# Side-chain replacements in a minibinder against an FHA domain-containing protein

The starting design is a 64-residue minibinder that lays its first strand alongside a strand of its target, an FHA domain-containing protein from Chitinophaga.

Target sequence, possibly one domain of the protein: MEKIATPIGIRLTNKVTNRYFELKFFNAAHFGREKMGKSIFNDNSISRNHCMIKLIKDDYWVVDVGSTYGTFVEVDGEDIACTSLVQLQNGGTLKLATIPFLVEYIY

Starting design: MIRLAAIKKLPNGKIYLEIIVNGKRYEFTLTKDEVDSVPDIEDPEVKKFLKTELENADEYFKDL

In silico complex, binder last:
């Protein structure tokens, strides 16, 4: 069987510090400094409630929820601002403010 | 080969979409009924994809 299983969560690895945060969740969850904790960031540019990540079909999608400095997804070397709902690819890059995170789907 | 990369409902009722077609990014702002009226959409697979996504667009906006 070659189809991809439905993911059960997401892992975000800070590409600068290599620290990571994992969350297993159903449907949707908010992400930001409050949930992810101080240990994953060394600065306050990430809002307490920064973005929401939602599972639609078998892919995660992100939208900014009023962060101070924005939420971005990198596609082919260019940032897409998450003022719209933007797909997070497994292995892709999510930026909370200027901080890049490796995105990994948990199965 | 075709995937939806971004989607947003605009205040004027149109849907903003970004799609990736064979690694290239394309942007559209339209309704379902406008897909056949856009002169730059020549590929029938792209037309079908856009119509399908626009028909089901409300799935993306639930609980937002």
């Amino acid at each position: 069987m070659e189809k991809i299983a439905t993911p059960i969560g997401i892992r975000l690895t800070n590409k600068v510090t290599n620290r990571y945060f994992e969350l297993k969740f159903f449907n949707a969850a908010h992400f930001g400094r409050e949930k992810m904790g101080k240990s994953i960031f060394n600065d306050n540019s990430i809002s307490r409630n920064h973005c929401m990540i939602k599972l639609i079909k078998d892919d995660y999608w992100v939208v900014d929820v009023g962060s101070t400095y924005g939420t971005f997804v990198e596609v082919d070397g260019e940032d897409i601002a998450c003022t719209s709902l933007v797909q997070l690819q497994n292995g892709g890059t999510l930026k909370l403010a200027t901080i890049p995170f490796l995105v990994e789907y948990i199965y | 080969m075709i995937r939806l990369a971004a989607i947003k409902k605009l205040p004027n009722g149109k849907i903003y979409l970004e799609i990736i077609v064979n690694g290239k990014r394309y942007e559209f702002t339209l309704t379902k009924d406008e897909v056949d009226s856009v002169p730059d959409i020549e590929d029938p697979e792209v037309k079908k994809f856009l119509k399908t996504e626009l028909e089901n667009a409300d799935e993306y906006f639930k609980d937002l």

All structures and binding changes here come from a model's predictions, and none is measured in a laboratory.

Binder Ala5 and Ile7 form backbone hydrogen bonds with target Gln87 and Leu85, respectively. Along the same binder strand, Arg3 reaches target Gln87 and Gln89, Leu4 meets target Trp61, and Lys8 lies against target Thr83 and Ser84. Elsewhere, binder Arg25 pairs with target Glu78, and Tyr60, in the binder's second helix, rests on target Ile56 and Trp61.

Every replacement is in the binder. Each variant is built from and compared with the incumbent, the best design so far.

## Arg3 to Thr, Arg25 to Asn

Problem: Arg3 hydrogen-bonds to target Gln87 and Gln89, while Arg25 forms a salt bridge with target Glu78 and touches Ile80. What happens when both become short and neutral?

Solution: The variant ranks far lower, and the model cannot place it reliably. Lost reach and charge are plausible causes, though the two effects cannot be separated.

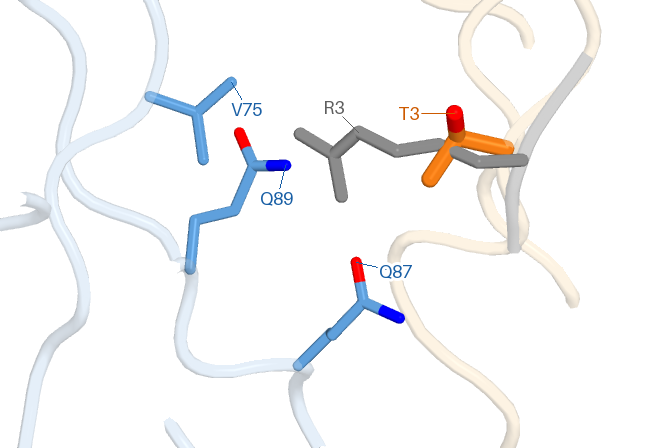
Arg3 to Thr, with the old side chain gray, the new one orange, and target Val75, Gln87 and Gln89 blue. Only one of the repeated predictions is pictured each time, with dashes for its possible hydrogen bonds; the text follows the consensus of the predictions, so the two can differ.

## Tyr60 to Ile

Problem: Tyr60 rests against target Ile56 and Trp61. How does a branched aliphatic side chain compare?

Solution: It comes out far behind in the prediction, with no dependable binding arrangement. Hydrophobicity alone seems insufficient at a patch that may need a broad ring.

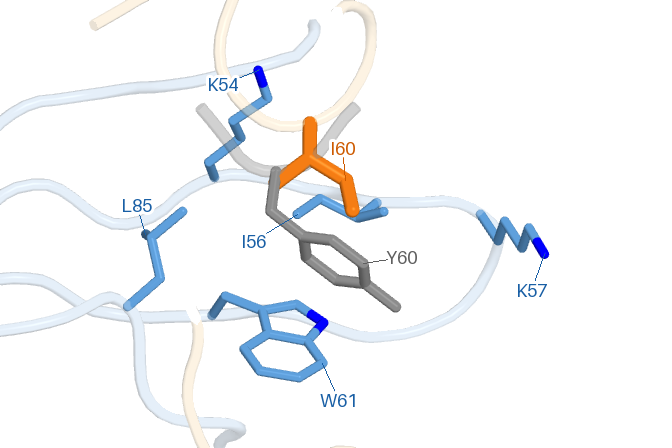
Tyr60 to Ile beside target Lys54, Ile56, Lys57, Trp61 and Leu85.

## Arg3 to Gln, Tyr60 to Phe

Problem: Arg3, which bonds to target Gln87 and Gln89, stays polar. Tyr60, on target Ile56 and Trp61, stays aromatic. What follows?

Solution: The pair is expected to reduce affinity, and its placement is uncertain. The arginine's charged tip, the tyrosine's hydroxyl or both could matter.

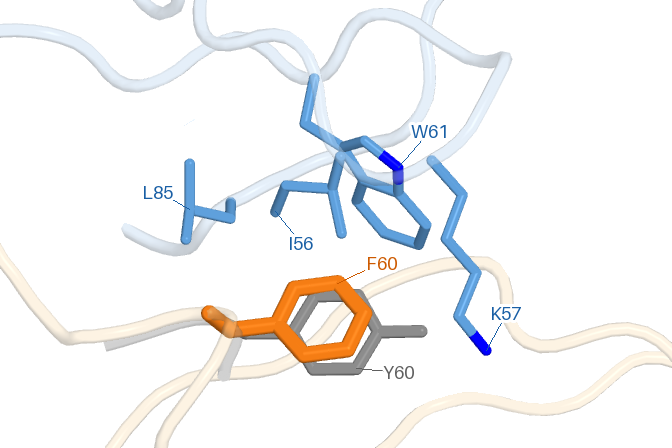
Tyr60 to Phe near target Ile56, Lys57, Trp61 and Leu85.

## Ala5 to Val

Problem: Ala5 pairs through its backbone with target Gln87. What does a larger, branched side chain do?

Solution: The variant ranks higher and becomes the incumbent. The backbone bond persists, binder Arg3 now also leans on target Gln87, and binder Ala6 loses contact with target Val86. Valine's preference for strands may steady the pairing.

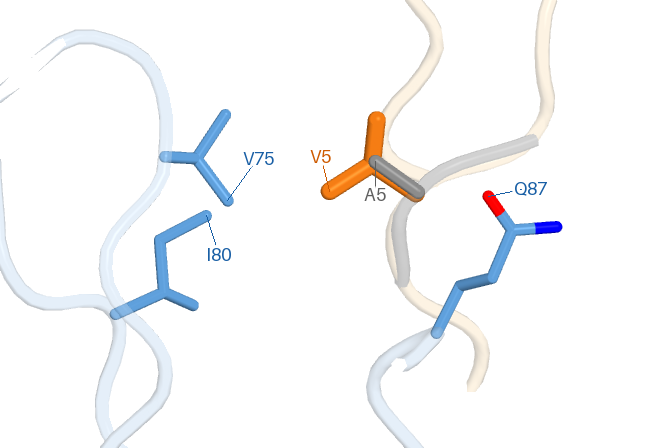
Ala5 to Val with target Val75, Ile80 and Gln87.

## Asn56 to Gln, Phe61 to Leu

Problem: In the second helix, Asn56 has no lasting target contact and Phe61 only grazes target Lys54. How does replacing both turn out?

Solution: This variant is more likely to bind, by the model, and both replacements carry forward. Gln56 hydrogen-bonds to target Lys57, presumably through its extra length, while Leu61 makes no consistent contact. This comparison cannot assign the gain to either.

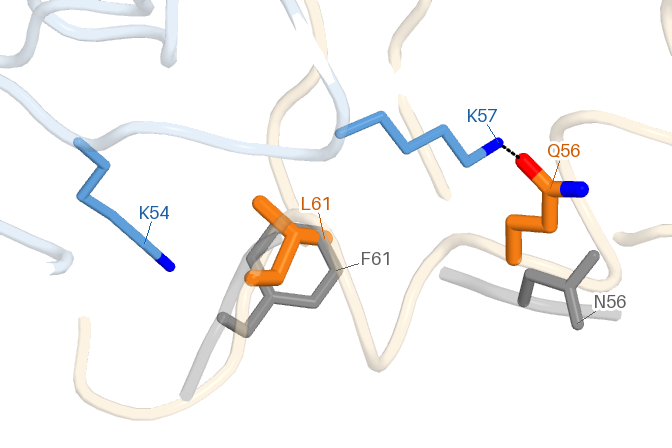
Asn56 to Gln and Phe61 to Leu, with target Lys54 and Lys57.

## Gly23 to Asn

Problem: Gly23 sits in a loop, just brushing target Asp76. What does adding a polar side chain do?

Solution: The ranking is about level, so the incumbent keeps glycine. Asn23 finds no stable partner on the target, suggesting a peripheral position.

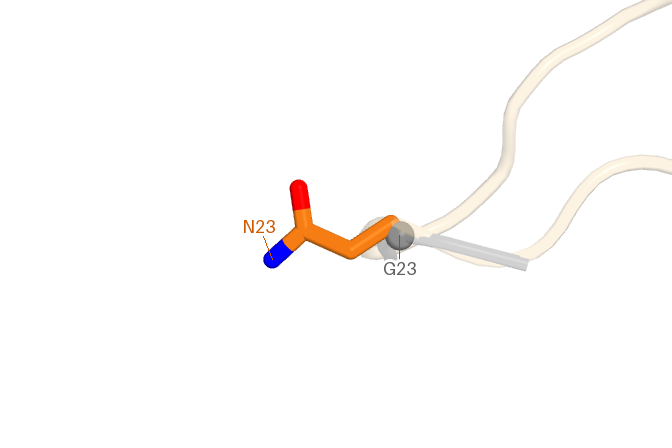
Gly23 to Asn, with no target residue close enough to draw.

## Glu18 to Gln, Glu53 to Val

Problem: Glu18, in the second strand, lies against target Ile80, while Glu53, in the second helix, has no regular target contact. What comes of removing both charges?

Solution: The pair is expected to enhance affinity and joins the incumbent. Gln18 only skims target Ile80 and Val53 remains unengaged, so the contacts do not explain the gain.

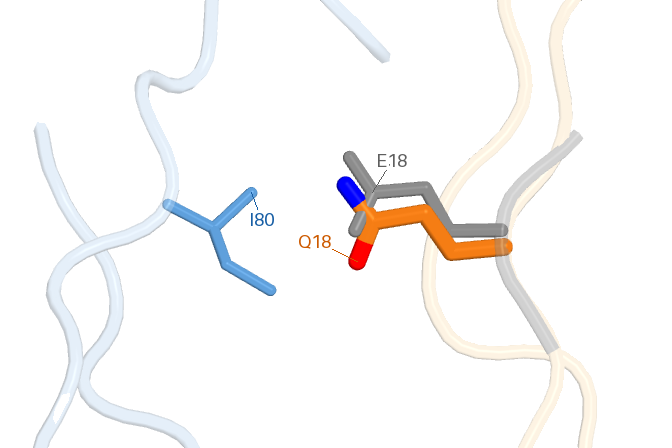
Glu18 to Gln beside target Ile80.

## Glu59 to Val, Tyr60 to Ala

Problem: In the incumbent, Glu59 forms a salt bridge with target Lys57. Tyr60 touches target Ile56, Trp61 and Leu85 and has a backbone hydrogen bond with Lys54. How do two small nonpolar residues fare?

Solution: They come out far behind in the prediction, without a settled pose. Losing the ring, the salt bridge or both could be responsible.

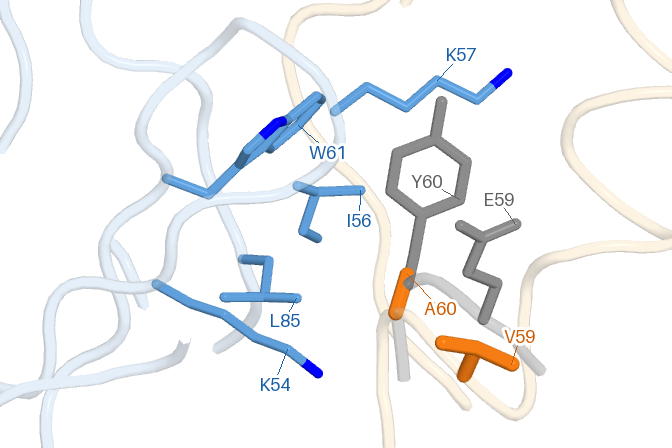
Glu59 to Val and Tyr60 to Ala near target Ile56, Lys57, Trp61 and Leu85.

## Tyr60 to Ala

Problem: What if Glu59 stays and only Tyr60, lying across target Ile56, Trp61 and Leu85, becomes alanine?

Solution: The variant again ranks far lower and cannot be placed with confidence. Trimming the tyrosine is enough for a large drop, probably because a methyl group cannot cover this hydrophobic patch.

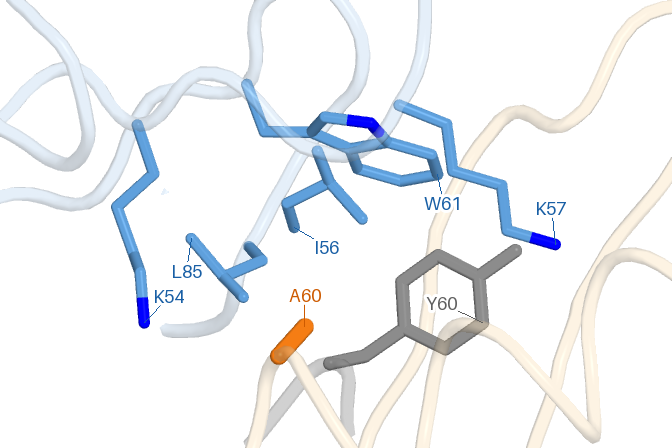
Tyr60 to Ala with target Lys54, Ile56, Lys57, Trp61 and Leu85.

## Ile7 to Glu, Lys62 to Leu

Problem: Ile7 meets target Leu85 through both backbone pairing and packing. Lys62, in a loop, has a backbone hydrogen bond with target Lys54. What results when one gains a charge and the other loses one?

Solution: By the model, binding is much less likely, and no reliable pose emerges. A carboxylate against leucine is a reasonable suspect, but this variant does not isolate it.

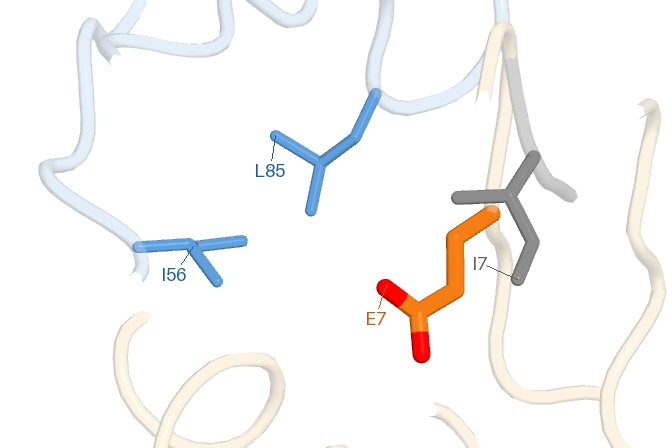
Ile7 to Glu near target Ile56 and Leu85.

## Arg3 to Thr, Leu64 to Ile

Problem: Arg3 bonds to and lies along target Gln87 and Gln89, and the terminal Leu64 now touches target Leu85. How do these replacements compare?

Solution: The variant ranks lower. Thr3 scarcely reaches target Gln87, whereas Ile64 contacts both target Val63 and Leu85. The lost hydrogen bonds may outweigh the added packing.

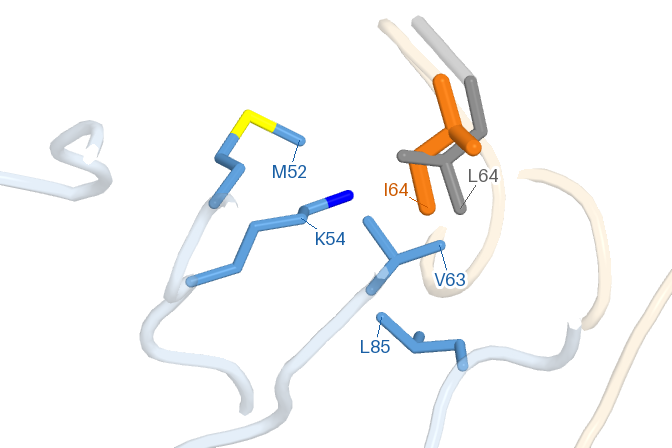
Leu64 to Ile among target Met52, Lys54, Val63 and Leu85.

## Ile7 to Val

Problem: Ile7 pairs with and presses against target Leu85. What is the effect of one carbon fewer?

Solution: The replacement is expected to reduce affinity. Val7 keeps both kinds of contact, so no lost interaction accounts for this. The smaller side chain may simply fit less snugly.

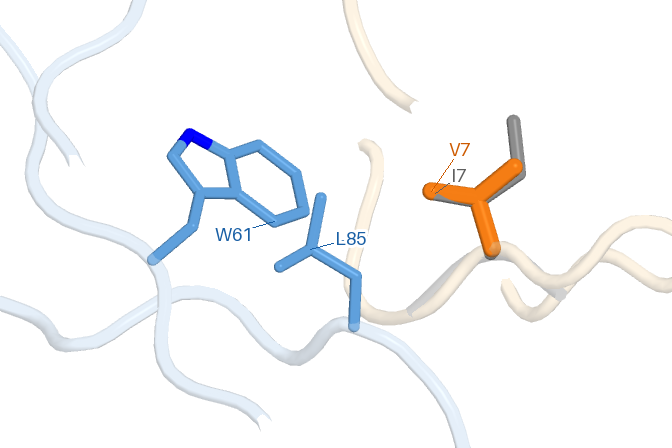
Ile7 to Val beside target Trp61 and Leu85.

## Leu4 to Ile

Problem: Leu4 sits against target Trp61. How does its isomer do?

Solution: It comes out behind in the prediction. Ile4 still meets target Trp61, and binder Arg25 gains contact with target Val75. However, packing is lost between binder Arg3 and target Gln87, and between binder Tyr60 and target Leu85. Moving the branch point may shift the wider interface.

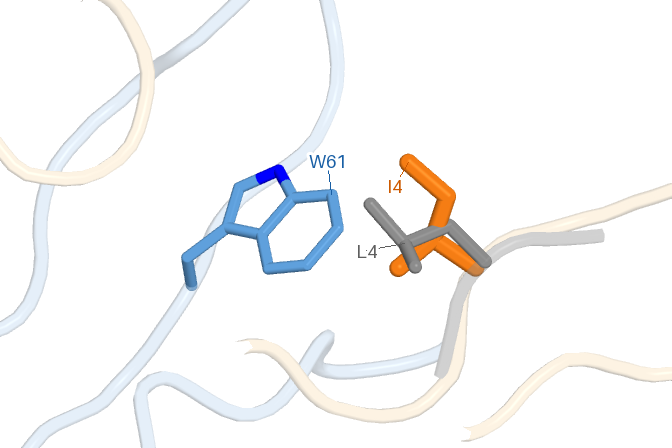
Leu4 to Ile against target Trp61.

## Arg25 to Glu

Problem: Arg25, in the third strand, pairs with target Glu78 and rests on Ile80. What does reversing its charge do?

Solution: The variant is less likely to bind, by the model. The salt bridge disappears and Glu25 lies near the similarly charged target Asp76, so repulsion probably replaces attraction.

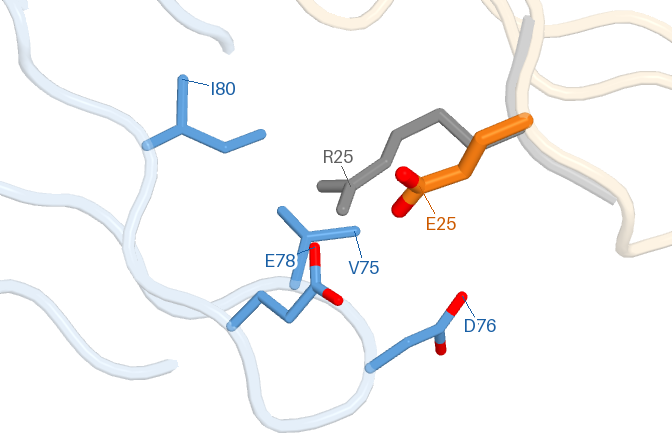
Arg25 to Glu with target Val75, Asp76, Glu78 and Ile80.

## Arg3 to Ser, Arg25 to Asn

Problem: Arg3 engages target Gln87 and Gln89, and Arg25 engages target Glu78 and Ile80. How does the present incumbent respond to small polar residues at both positions?

Solution: A large reduction in affinity is expected, and the model finds no convincing placement. As with the earlier replacement of both arginines, short neutral side chains probably cannot maintain these contacts.

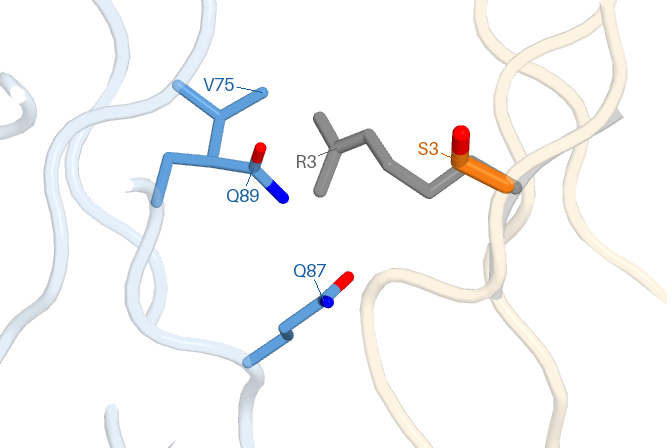
Arg3 to Ser near target Val75, Gln87 and Gln89.

## Ile7 to Glu

Problem: Ile7, the partner of target Leu85, becomes glutamate while binder Lys62 stays. What is the result?

Solution: The variant ranks far lower, with its pose unresolved. Glutamate alone therefore suffices for a large drop, likely because burying a charge against leucine is costly.

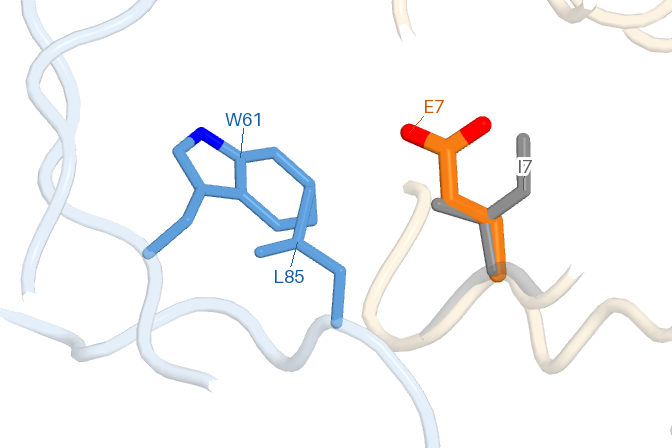
Ile7 to Glu beside target Trp61 and Leu85.

## Gln56 to Asn

Problem: Gln56 hydrogen-bonds to target Lys57. What happens when the original asparagine returns?

Solution: Predicted binding is about unchanged, and Gln56 stays. Asn56 has no persistent target contact, so the hydrogen bond seems to add little. This hints that Phe61 to Leu mattered more in their joint gain, although the incumbent has changed since.

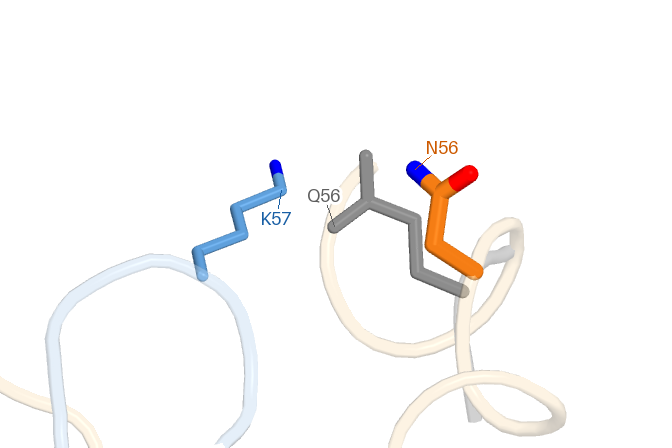
Gln56 to Asn near target Lys57.

## Ile7 to Ser

Problem: How does a small, uncharged polar residue fare where Ile7 meets target Leu85?

Solution: Serine comes out far behind in the prediction and yields no trustworthy pose. Together with valine and glutamate, it suggests that this site needs nonpolar bulk, and that neutrality is not enough.

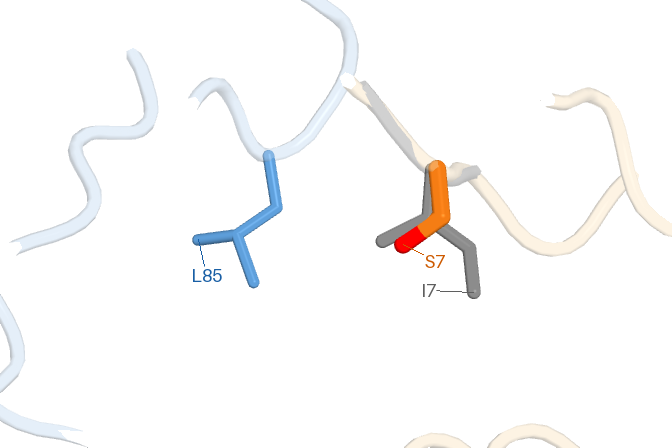
Ile7 to Ser beside target Leu85.

## Val5 to Ile, Leu64 to Asn

Problem: Val5 pairs with the backbone of target Gln87, and Leu64 touches target Leu85. What follows when the first grows and the second turns polar?

Solution: The variant ranks far lower. Ile5 keeps the backbone bond, while Asn64 leaves target Leu85 and only brushes Met52 and Lys54. Lost hydrophobic contact is a plausible cause, but crowding by Ile5 cannot be excluded.

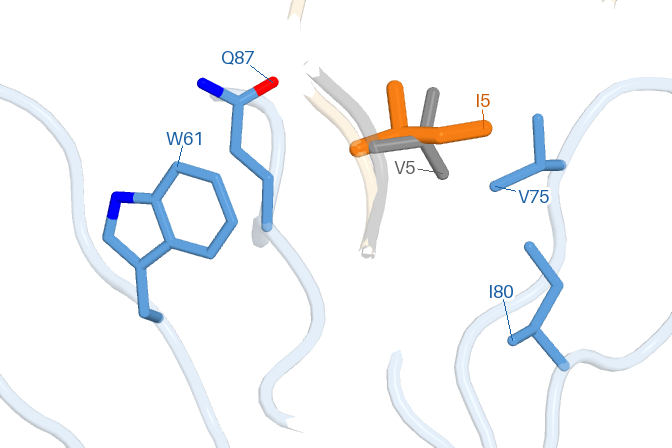
Val5 to Ile with target Trp61, Val75, Ile80 and Gln87.

## The resulting design

The best design overall carries Ala5 to Val, Glu18 to Gln, Glu53 to Val, Asn56 to Gln and Phe61 to Leu. It ranks far higher than the start, and its interface is predicted with confidence.

Final sequence: MIRLVAIKKLPNGKIYLQIIVNGKRYEFTLTKDEVDSVPDIEDPEVKKFLKTVLEQADEYLKDL

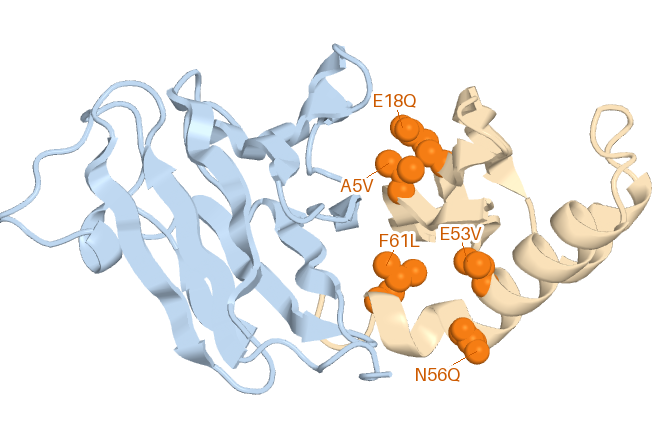
The whole final complex, with the target pale blue, the binder pale orange and the side chains that differ from the start as orange spheres.

## What this target wants from a binder

The predictions favor a binder strand paired with target Leu85 and Gln87, carrying closely fitted nonpolar side chains: leucine over isoleucine at position 4, valine over alanine at 5, and isoleucine at 7. They also favor binder Tyr60 across target Ile56, Trp61 and Leu85, and a positive Arg25 near target Asp76 and Glu78.

A long hydrogen-bond donor at binder position 3 and a hydrophobic residue at 64 look useful too, though that evidence comes only from paired replacements. Binder positions 23 and 56 tolerate the alternatives tried.

The model disfavors a smaller or polar residue at binder position 7, loss of the ring at 60, a negative charge at 25, and shortening Arg3 and Arg25 together. Its gains come with those anchors intact, from Val5 in the paired strand and from combined replacements around the edge of the interface.